The nanobody in these trials covers a mostly helical surface of a DUF1841 domain-containing protein from an unclassified Candidatus Rokubacteria bacterium. Leucine, methionine, phenylalanine and valine side chains make up the greasy middle of this patch, while polar and charged residues line its rim. Every structure and outcome described here is computed, and none rests on a binding measurement.

Target sequence: MRYDPEAAPDPVKWLAMTEADRLAVVLRHHRSVKHYAGSPQLHAAIHVTVETQLAERHPAATDAMNRLIADGLRRHEALHAIGSVVAAEMFEIVKSKRTHDPEAYSRKLQSLTATAWRAGDGE

Starting nanobody sequence: QVQLVESGGGLVQAGDSLRVSCAGSGFIFSLALLGWFRQAPGKEREFVASILGGDRTDYADSVRGRFTISRDNAESMMYLQMNSLKPEDTAVYYCAALVLRLGGLSSLSVDRYWGQGTQVTVSS

A model of the two together, with the target as the first chain:
Amino acid sequence: MRYDPEAAPDPVKWLAMTEADRLAVVLRHHRSVKHYAGSPQLHAAIHVTVETQLAERHPAATDAMNRLIADGLRRHEALHAIGSVVAAEMFEIVKSKRTHDPEAYSRKLQSLTATAWRAGDGE
Amino acid sequence: QVQLVESGGGLVQAGDSLRVSCAGSGFIFSLALLGWFRQAPGKEREFVASILGGDRTDYADSVRGRFTISRDNAESMMYLQMNSLKPEDTAVYYCAALVLRLGGLSSLSVDRYWGQGTQVTVSS
């Protein structure tokens, strides 16, 4: 399967893949398009997380994707905006010694806007 | 199986520097958000520092400017450089890893792992 962040993968095929296979196709895309800095494995893992939530029809992630697209973001940009909420949640879990809080996560997704993301507020 | 092993603790005097290390195995080190925690006698374990990727760090206010967290993904090592040590820094220091579980049912899933700790004692 070839991964293109601008087109949603087939949910049935995506969910049938292993986690390792999902990571591999996302990493292959990032290497074939552009050299990237930082932790490419972690960046790809966040992509996999968001794509899997969308394929499973996570309510807040699906609503955020649809809203961001309607507001003019490219799908890849919307994936990064949603992915920034994943990264923020990981930081909070470490920092506050709490477990994942699905309600707080969903509220952060609900507050994403294309305007805030373009201004750099969607970290 | 996941292992985190701290080393480099010891007895030092106030004002000294000390570096503690954490070696990780049994997981993809570069996928982890890594951190240091400490627990002083009679107190709860508290956050000290964390590092995401290679360049995003966070510190507790009590150590900011004195402690530096770093990681070496090629060697699967994390470090905490502790400068200008104070008696209040006396604690068992724990390495922690938060590993993002790829895929899952419908929500973000993470696994958290702890080391056994290394004692740091700062005498006045």

Residues are numbered sequentially along each chain, not by an antibody numbering scheme. In the starting model, the nanobody's three binding loops, CDR1, CDR2 and CDR3, all reach a target helix carrying M90, F91 and V94, and the framework joins in as well. CDR1 also meets the target near Q41, and CDR3 extends to E19 and L23. Each trial makes one edit to the parent sequence, meaning the best design so far, and is judged against it.

## Trial 1: L52G

The nanobody's L52, in CDR2, rests against the target's L42 and F91. Replacing it with glycine is predicted to diminish binding, and the variant cannot be placed on the target with confidence. Glycine has no side chain to cover those two hydrophobic residues, and it makes the backbone more flexible. Either could account for the loss.

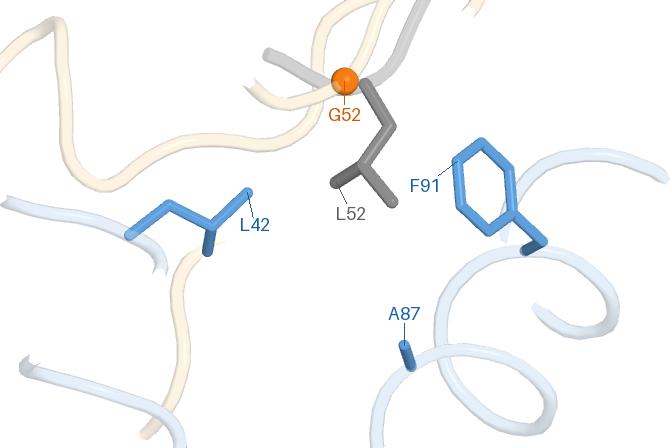
L52G beside the target's L42, A87 and F91, with the old side chain in gray, the new residue in orange and target residues in blue. Each close-up shows one of several predicted models, with close polar atoms joined by dashes; the text counts only contacts that most of the models share.

## Trial 2: S50K

S50, also in CDR2, is a small residue that only grazes the target's F91 and V94. With lysine in its place, the nanobody is predicted to bind more weakly, and no reliable bound arrangement emerges. A long, charged side chain probably fits poorly against this hydrophobic pair, and the target's nearby K95 may repel it. A residue that makes little contact does not necessarily have room to grow.

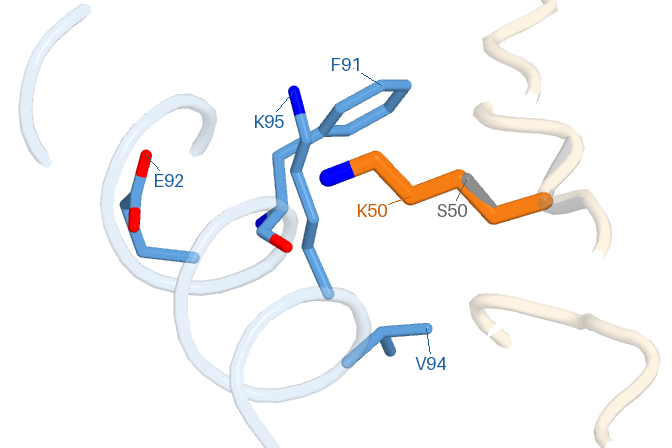
S50K laid onto the parent's pose, with the target's F91, E92, V94 and K95.

## Trial 3: L52N

This edit returns to the CDR2 leucine that lies against the target's L42 and F91, and substitutes asparagine. The calculation disfavors it and leaves the binding pose uncertain. Asparagine is close to leucine in shape, but its amide needs hydrogen-bond partners that these two side chains cannot supply. Together with the glycine result, this suggests that the position needs nonpolar bulk.

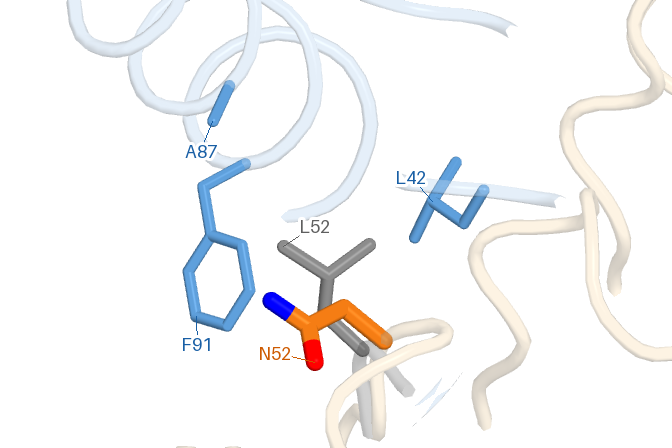
L52N laid onto the parent's pose, near the target's L42, A87 and F91.

## Trial 4: L105T

In CDR3, L105 makes only glancing contact with the target's E56. Changing it to threonine is predicted to boost binding greatly, and L105T becomes part of the parent sequence.

The threonine itself still just brushes E56, and the new contacts appear elsewhere. The nanobody's L31 reaches the target's L23, its L100 meets V86, and its L102 forms a backbone hydrogen bond with R22. A smaller, more polar residue may suit this acidic edge and let CDR3 settle more closely onto the target, though the contacts at position 105 alone do not explain the gain.

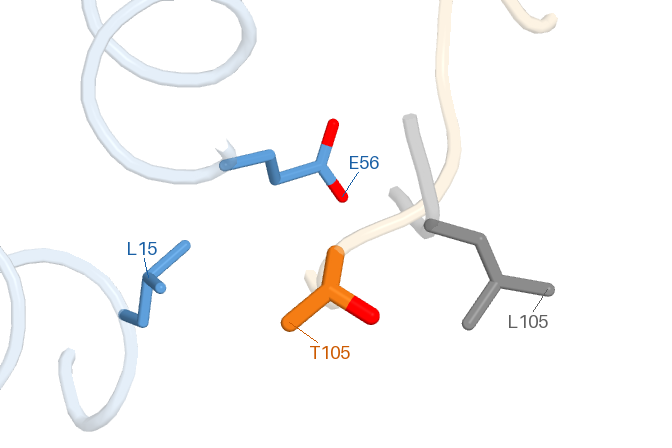
L105T with the target's L15 and E56.

## Trial 5: R112E

R112, near the end of CDR3, hydrogen-bonds to the backbone of the target's I93 and R98 and lies along K97. The edit reverses its charge by putting in glutamate, and the predicted effect is negative.

Glutamate keeps only a faint contact with I93. The nanobody also loses the contacts of L33 with the target's V94, F37 with K97, and R56 with F91. An acid might seem a natural match for a loop bearing lysine and arginine, but the hydrogen-bond partners here are backbone atoms. Arginine can donate to backbone carbonyls, whereas the shorter glutamate cannot, which likely costs the interface an anchor.

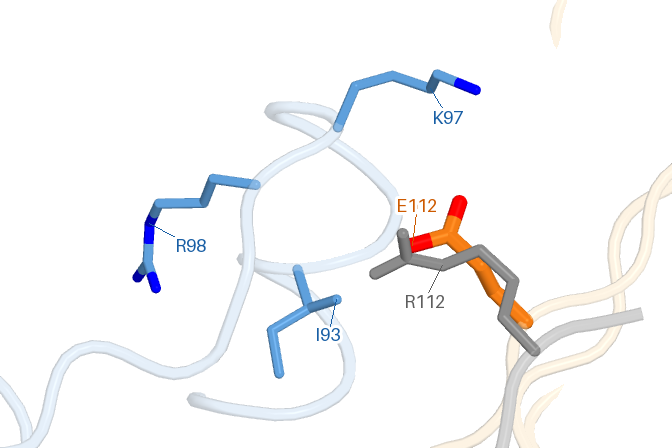
R112E next to the target's I93, K97 and R98.

## Trial 6: L100W

The CDR3 residue L100 nestles among the target's A45, I46, V86 and M90, bridging two helices. The tryptophan variant is predicted to bind much more weakly, and it finds no dependable position on the target. Tryptophan is hydrophobic too, but its broad, rigid ring system is probably too large for the space that leucine occupies.

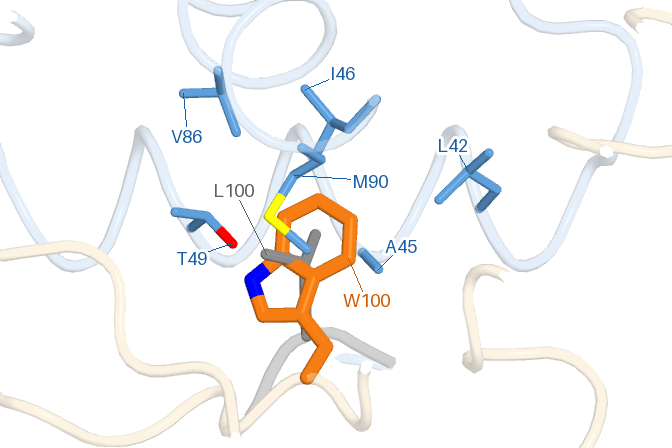
L100W among the target's L42, A45, I46, T49, V86 and M90.

## Trial 7: G54H

G54 in CDR2 sits at the fringe of the interface, just within reach of the target's loop residue G38. Histidine here leaves predicted binding about the same, so the parent sequence stays as it is. The new side chain makes fuller contact with G38, while the nanobody's L31 loses touch with the target's L23. There appears to be room for a larger residue, but the added contact brings no clear net benefit.

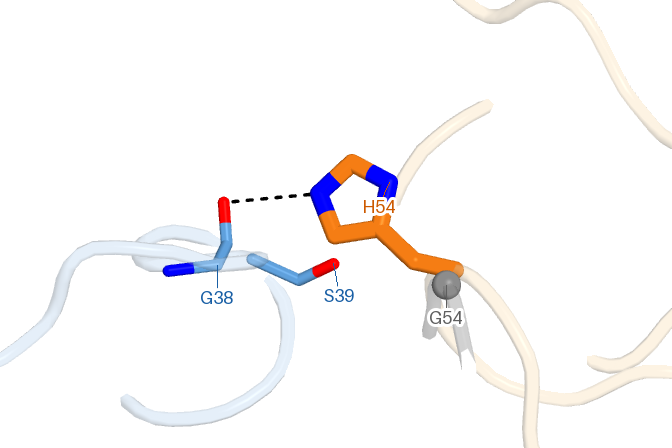
G54H beside the target's G38 and S39.

## Trial 8: D58N

D58, in CDR2, leans against the target's F91 and forms a salt bridge with K95. Asparagine keeps nearly the same shape without the charge. The edit is strongly disfavored by the calculation.

N58 still touches F91, but the salt bridge is gone and the framework contacts shift. The nanobody's F47 gains F91 and loses K95, its F37 loses K97, and its R45 no longer makes a backbone hydrogen bond with K97. Because the side chain hardly changes in size, the charge is the likely cause: pairing with K95 seems to hold this whole side of the interface in place.

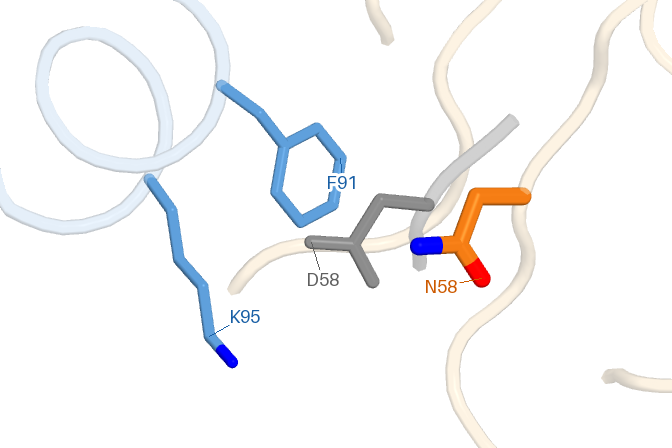
D58N with the target's F91 and K95.

## Trial 9: L100V

Valine now takes the place of the CDR3 leucine that sits among the target's A45, I46, V86 and M90. The predicted effect is strongly negative, and the model offers no trustworthy pose. Valine is shorter and branches nearer the backbone, so it probably cannot reach as far between the helices. With both a larger and a smaller hydrophobic residue faring poorly, this site seems to select for shape as well as greasiness.

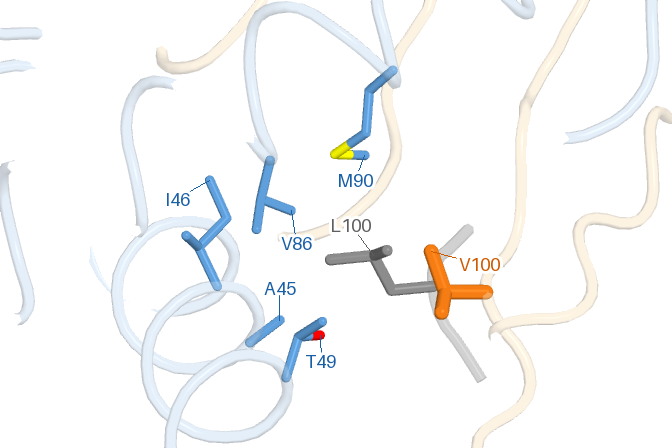
L100V laid onto the parent's pose, with the target's A45, I46, T49, V86 and M90.

## Trial 10: L33I

L33 in CDR1 covers the target's M90, F91 and V94, at the middle of the patch. Swapping it for its isomer, isoleucine, is predicted to diminish binding.

I33 holds on to M90 and V94 but misses F91. Elsewhere, the nanobody's S106 gains contact with the target's Q53, and R112 with I93. However, S30 loses its hydrogen bond to Q41, F37 parts from V94, and L52 parts from A87. Moving the branch point of the side chain seems enough to alter how the nanobody sits.

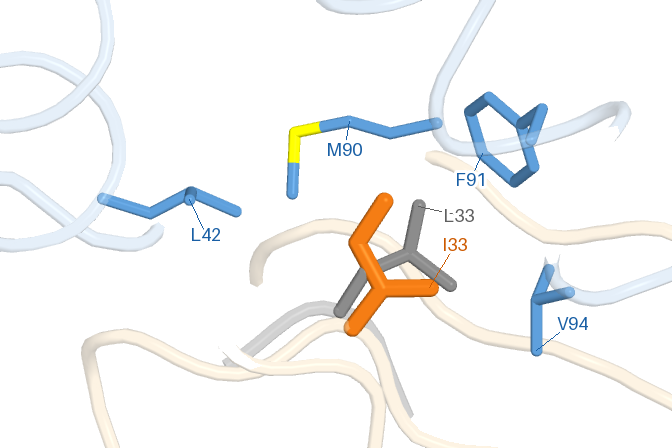
L33I against the target's L42, M90, F91 and V94.

## Trial 11: G54E

The CDR2 glycine that skims the target's G38 is changed to glutamate. This variant is predicted to bind more tightly, and G54E joins L105T in the parent sequence.

E54 lies against G38, and the nanobody's L31 loses contact with the target's L23. Histidine produced the same changes without improving the prediction, so the contacts do not explain the difference. The negative charge may help, but no salt bridge appears to support that idea.

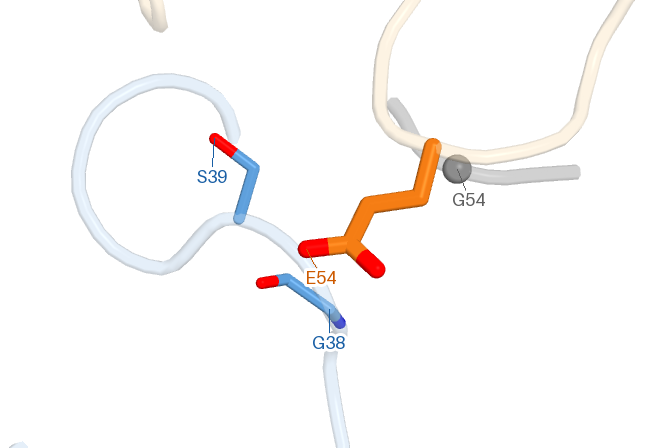
G54E beside the target's G38 and S39.

## Trial 12: L33Q

Here glutamine replaces the CDR1 leucine lying across the target's M90, F91 and V94. The nanobody is predicted to bind far more weakly, and its placement on the target becomes uncertain. Burying a polar amide against these side chains would strip away its water without offering good hydrogen bonds in return. Given the isoleucine result, both the shape and the hydrophobicity of leucine appear to count.

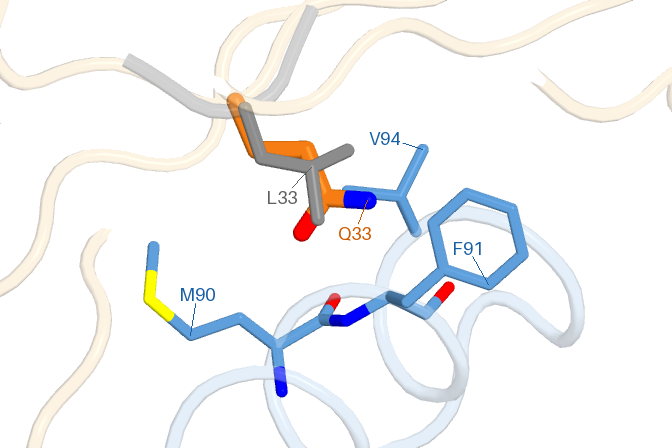
L33Q with the target's M90, F91 and V94.

## Trial 13: L31I

In the current parent, the CDR1 residue L31 touches only the target's Q41. The change to isoleucine is favored by the calculation and is carried forward with L105T and G54E.

I31 keeps Q41 and adds L42 and A45, although the nanobody's L100 gives up A45 and its W114 loses the target's K97. Isoleucine's branch near the backbone probably presents more nonpolar surface to this helix. The same swap lost a contact at position 33, so the choice between these isomers depends on local geometry.

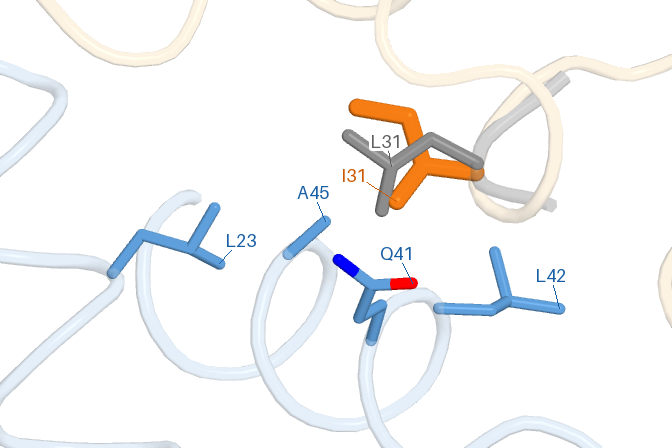
L31I near the target's L23, Q41, L42 and A45.

## Trial 14: S30Y

S30 in CDR1 forms a hydrogen bond with the target's Q41. Putting tyrosine here is predicted to diminish binding sharply. Y30 rests against Q41, but the hydrogen bond is lost. Both residues carry a hydroxyl, yet tyrosine holds it much farther from the backbone, and contact with the ring is probably a poor substitute for the short polar link.

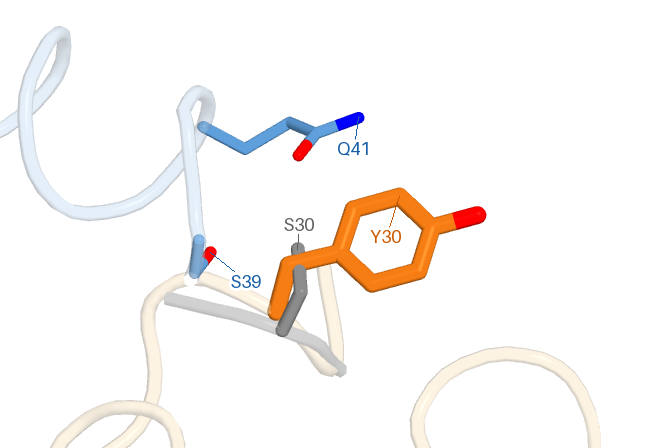
S30Y with the target's S39 and Q41.

## Trial 15: L33I

L33 still spans the target's M90, F91 and V94, and isoleucine is tried there again, now in a parent that also carries G54E and L31I. The calculation strongly disfavors the edit.

As before, I33 keeps M90 and V94 but loses F91, while the nanobody's F37 leaves V94 and its L52 leaves A87. This time R56 also loses F91. New contacts of S30 with the target's Q41, L100 with A45, and R112 with I93 apparently do not compensate. The same loss in two backgrounds suggests that leucine's reach to F91 matters.

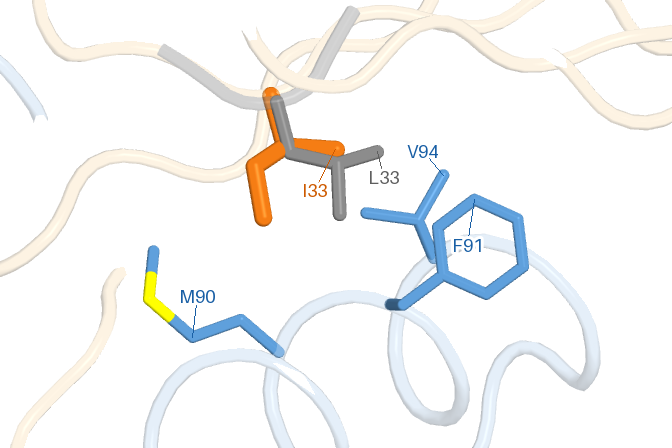
L33I in the updated parent, against the target's M90, F91 and V94.

## What the target wants from a binder

The best design carries L31I, G54E and L105T. It is predicted to bind much more tightly than the starting nanobody, and its interface is modelled with confidence.

Final nanobody sequence: QVQLVESGGGLVQAGDSLRVSCAGSGFIFSIALLGWFRQAPGKEREFVASILGEDRTDYADSVRGRFTISRDNAESMMYLQMNSLKPEDTAVYYCAALVLRLGGTSSLSVDRYWGQGTQVTVSS

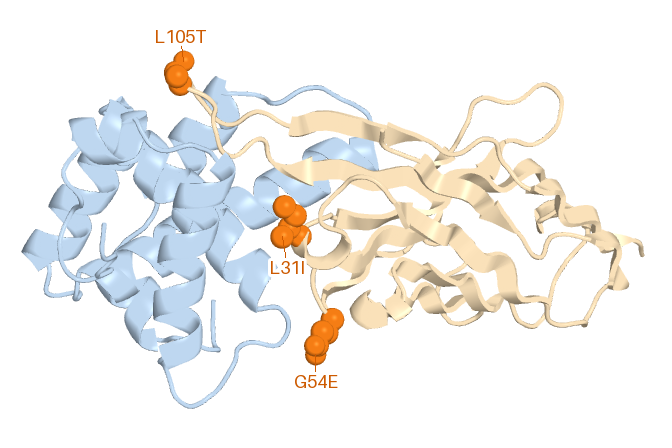
The final complex, with the target in pale blue, the nanobody in pale orange and the side chains that differ from the start as orange spheres.

The predictions favor closely fitted aliphatic side chains over the target's hydrophobic middle. Leucine is preferred at nanobody position 33 against M90, F91 and V94, at 52 against L42, A87 and F91, and at 100 against V86 and M90. Isoleucine does better at 31, against Q41, L42 and A45. The nanobody's L98, L102 and L108 and its framework residues F37 and F47 extend this surface in the model, though none was varied.

Around the rim, the calculation favors specific polar partners: serine at 30 to hydrogen-bond with the target's Q41, aspartate at 58 to pair with K95, and arginine at 112 to bond with the backbone of I93 and R98. It also prefers threonine at 105, beside E56, and glutamate at 54, beside G38, for less certain reasons.

The changes to avoid, according to these predictions, are polar or charged side chains facing the hydrophobic middle, including lysine at 50, and any reshaping of the leucines at 33, 52 and 100 of the kinds tried here. The same goes for a bulky ring at 30, neutralizing the charge at 58, or reversing it at 112.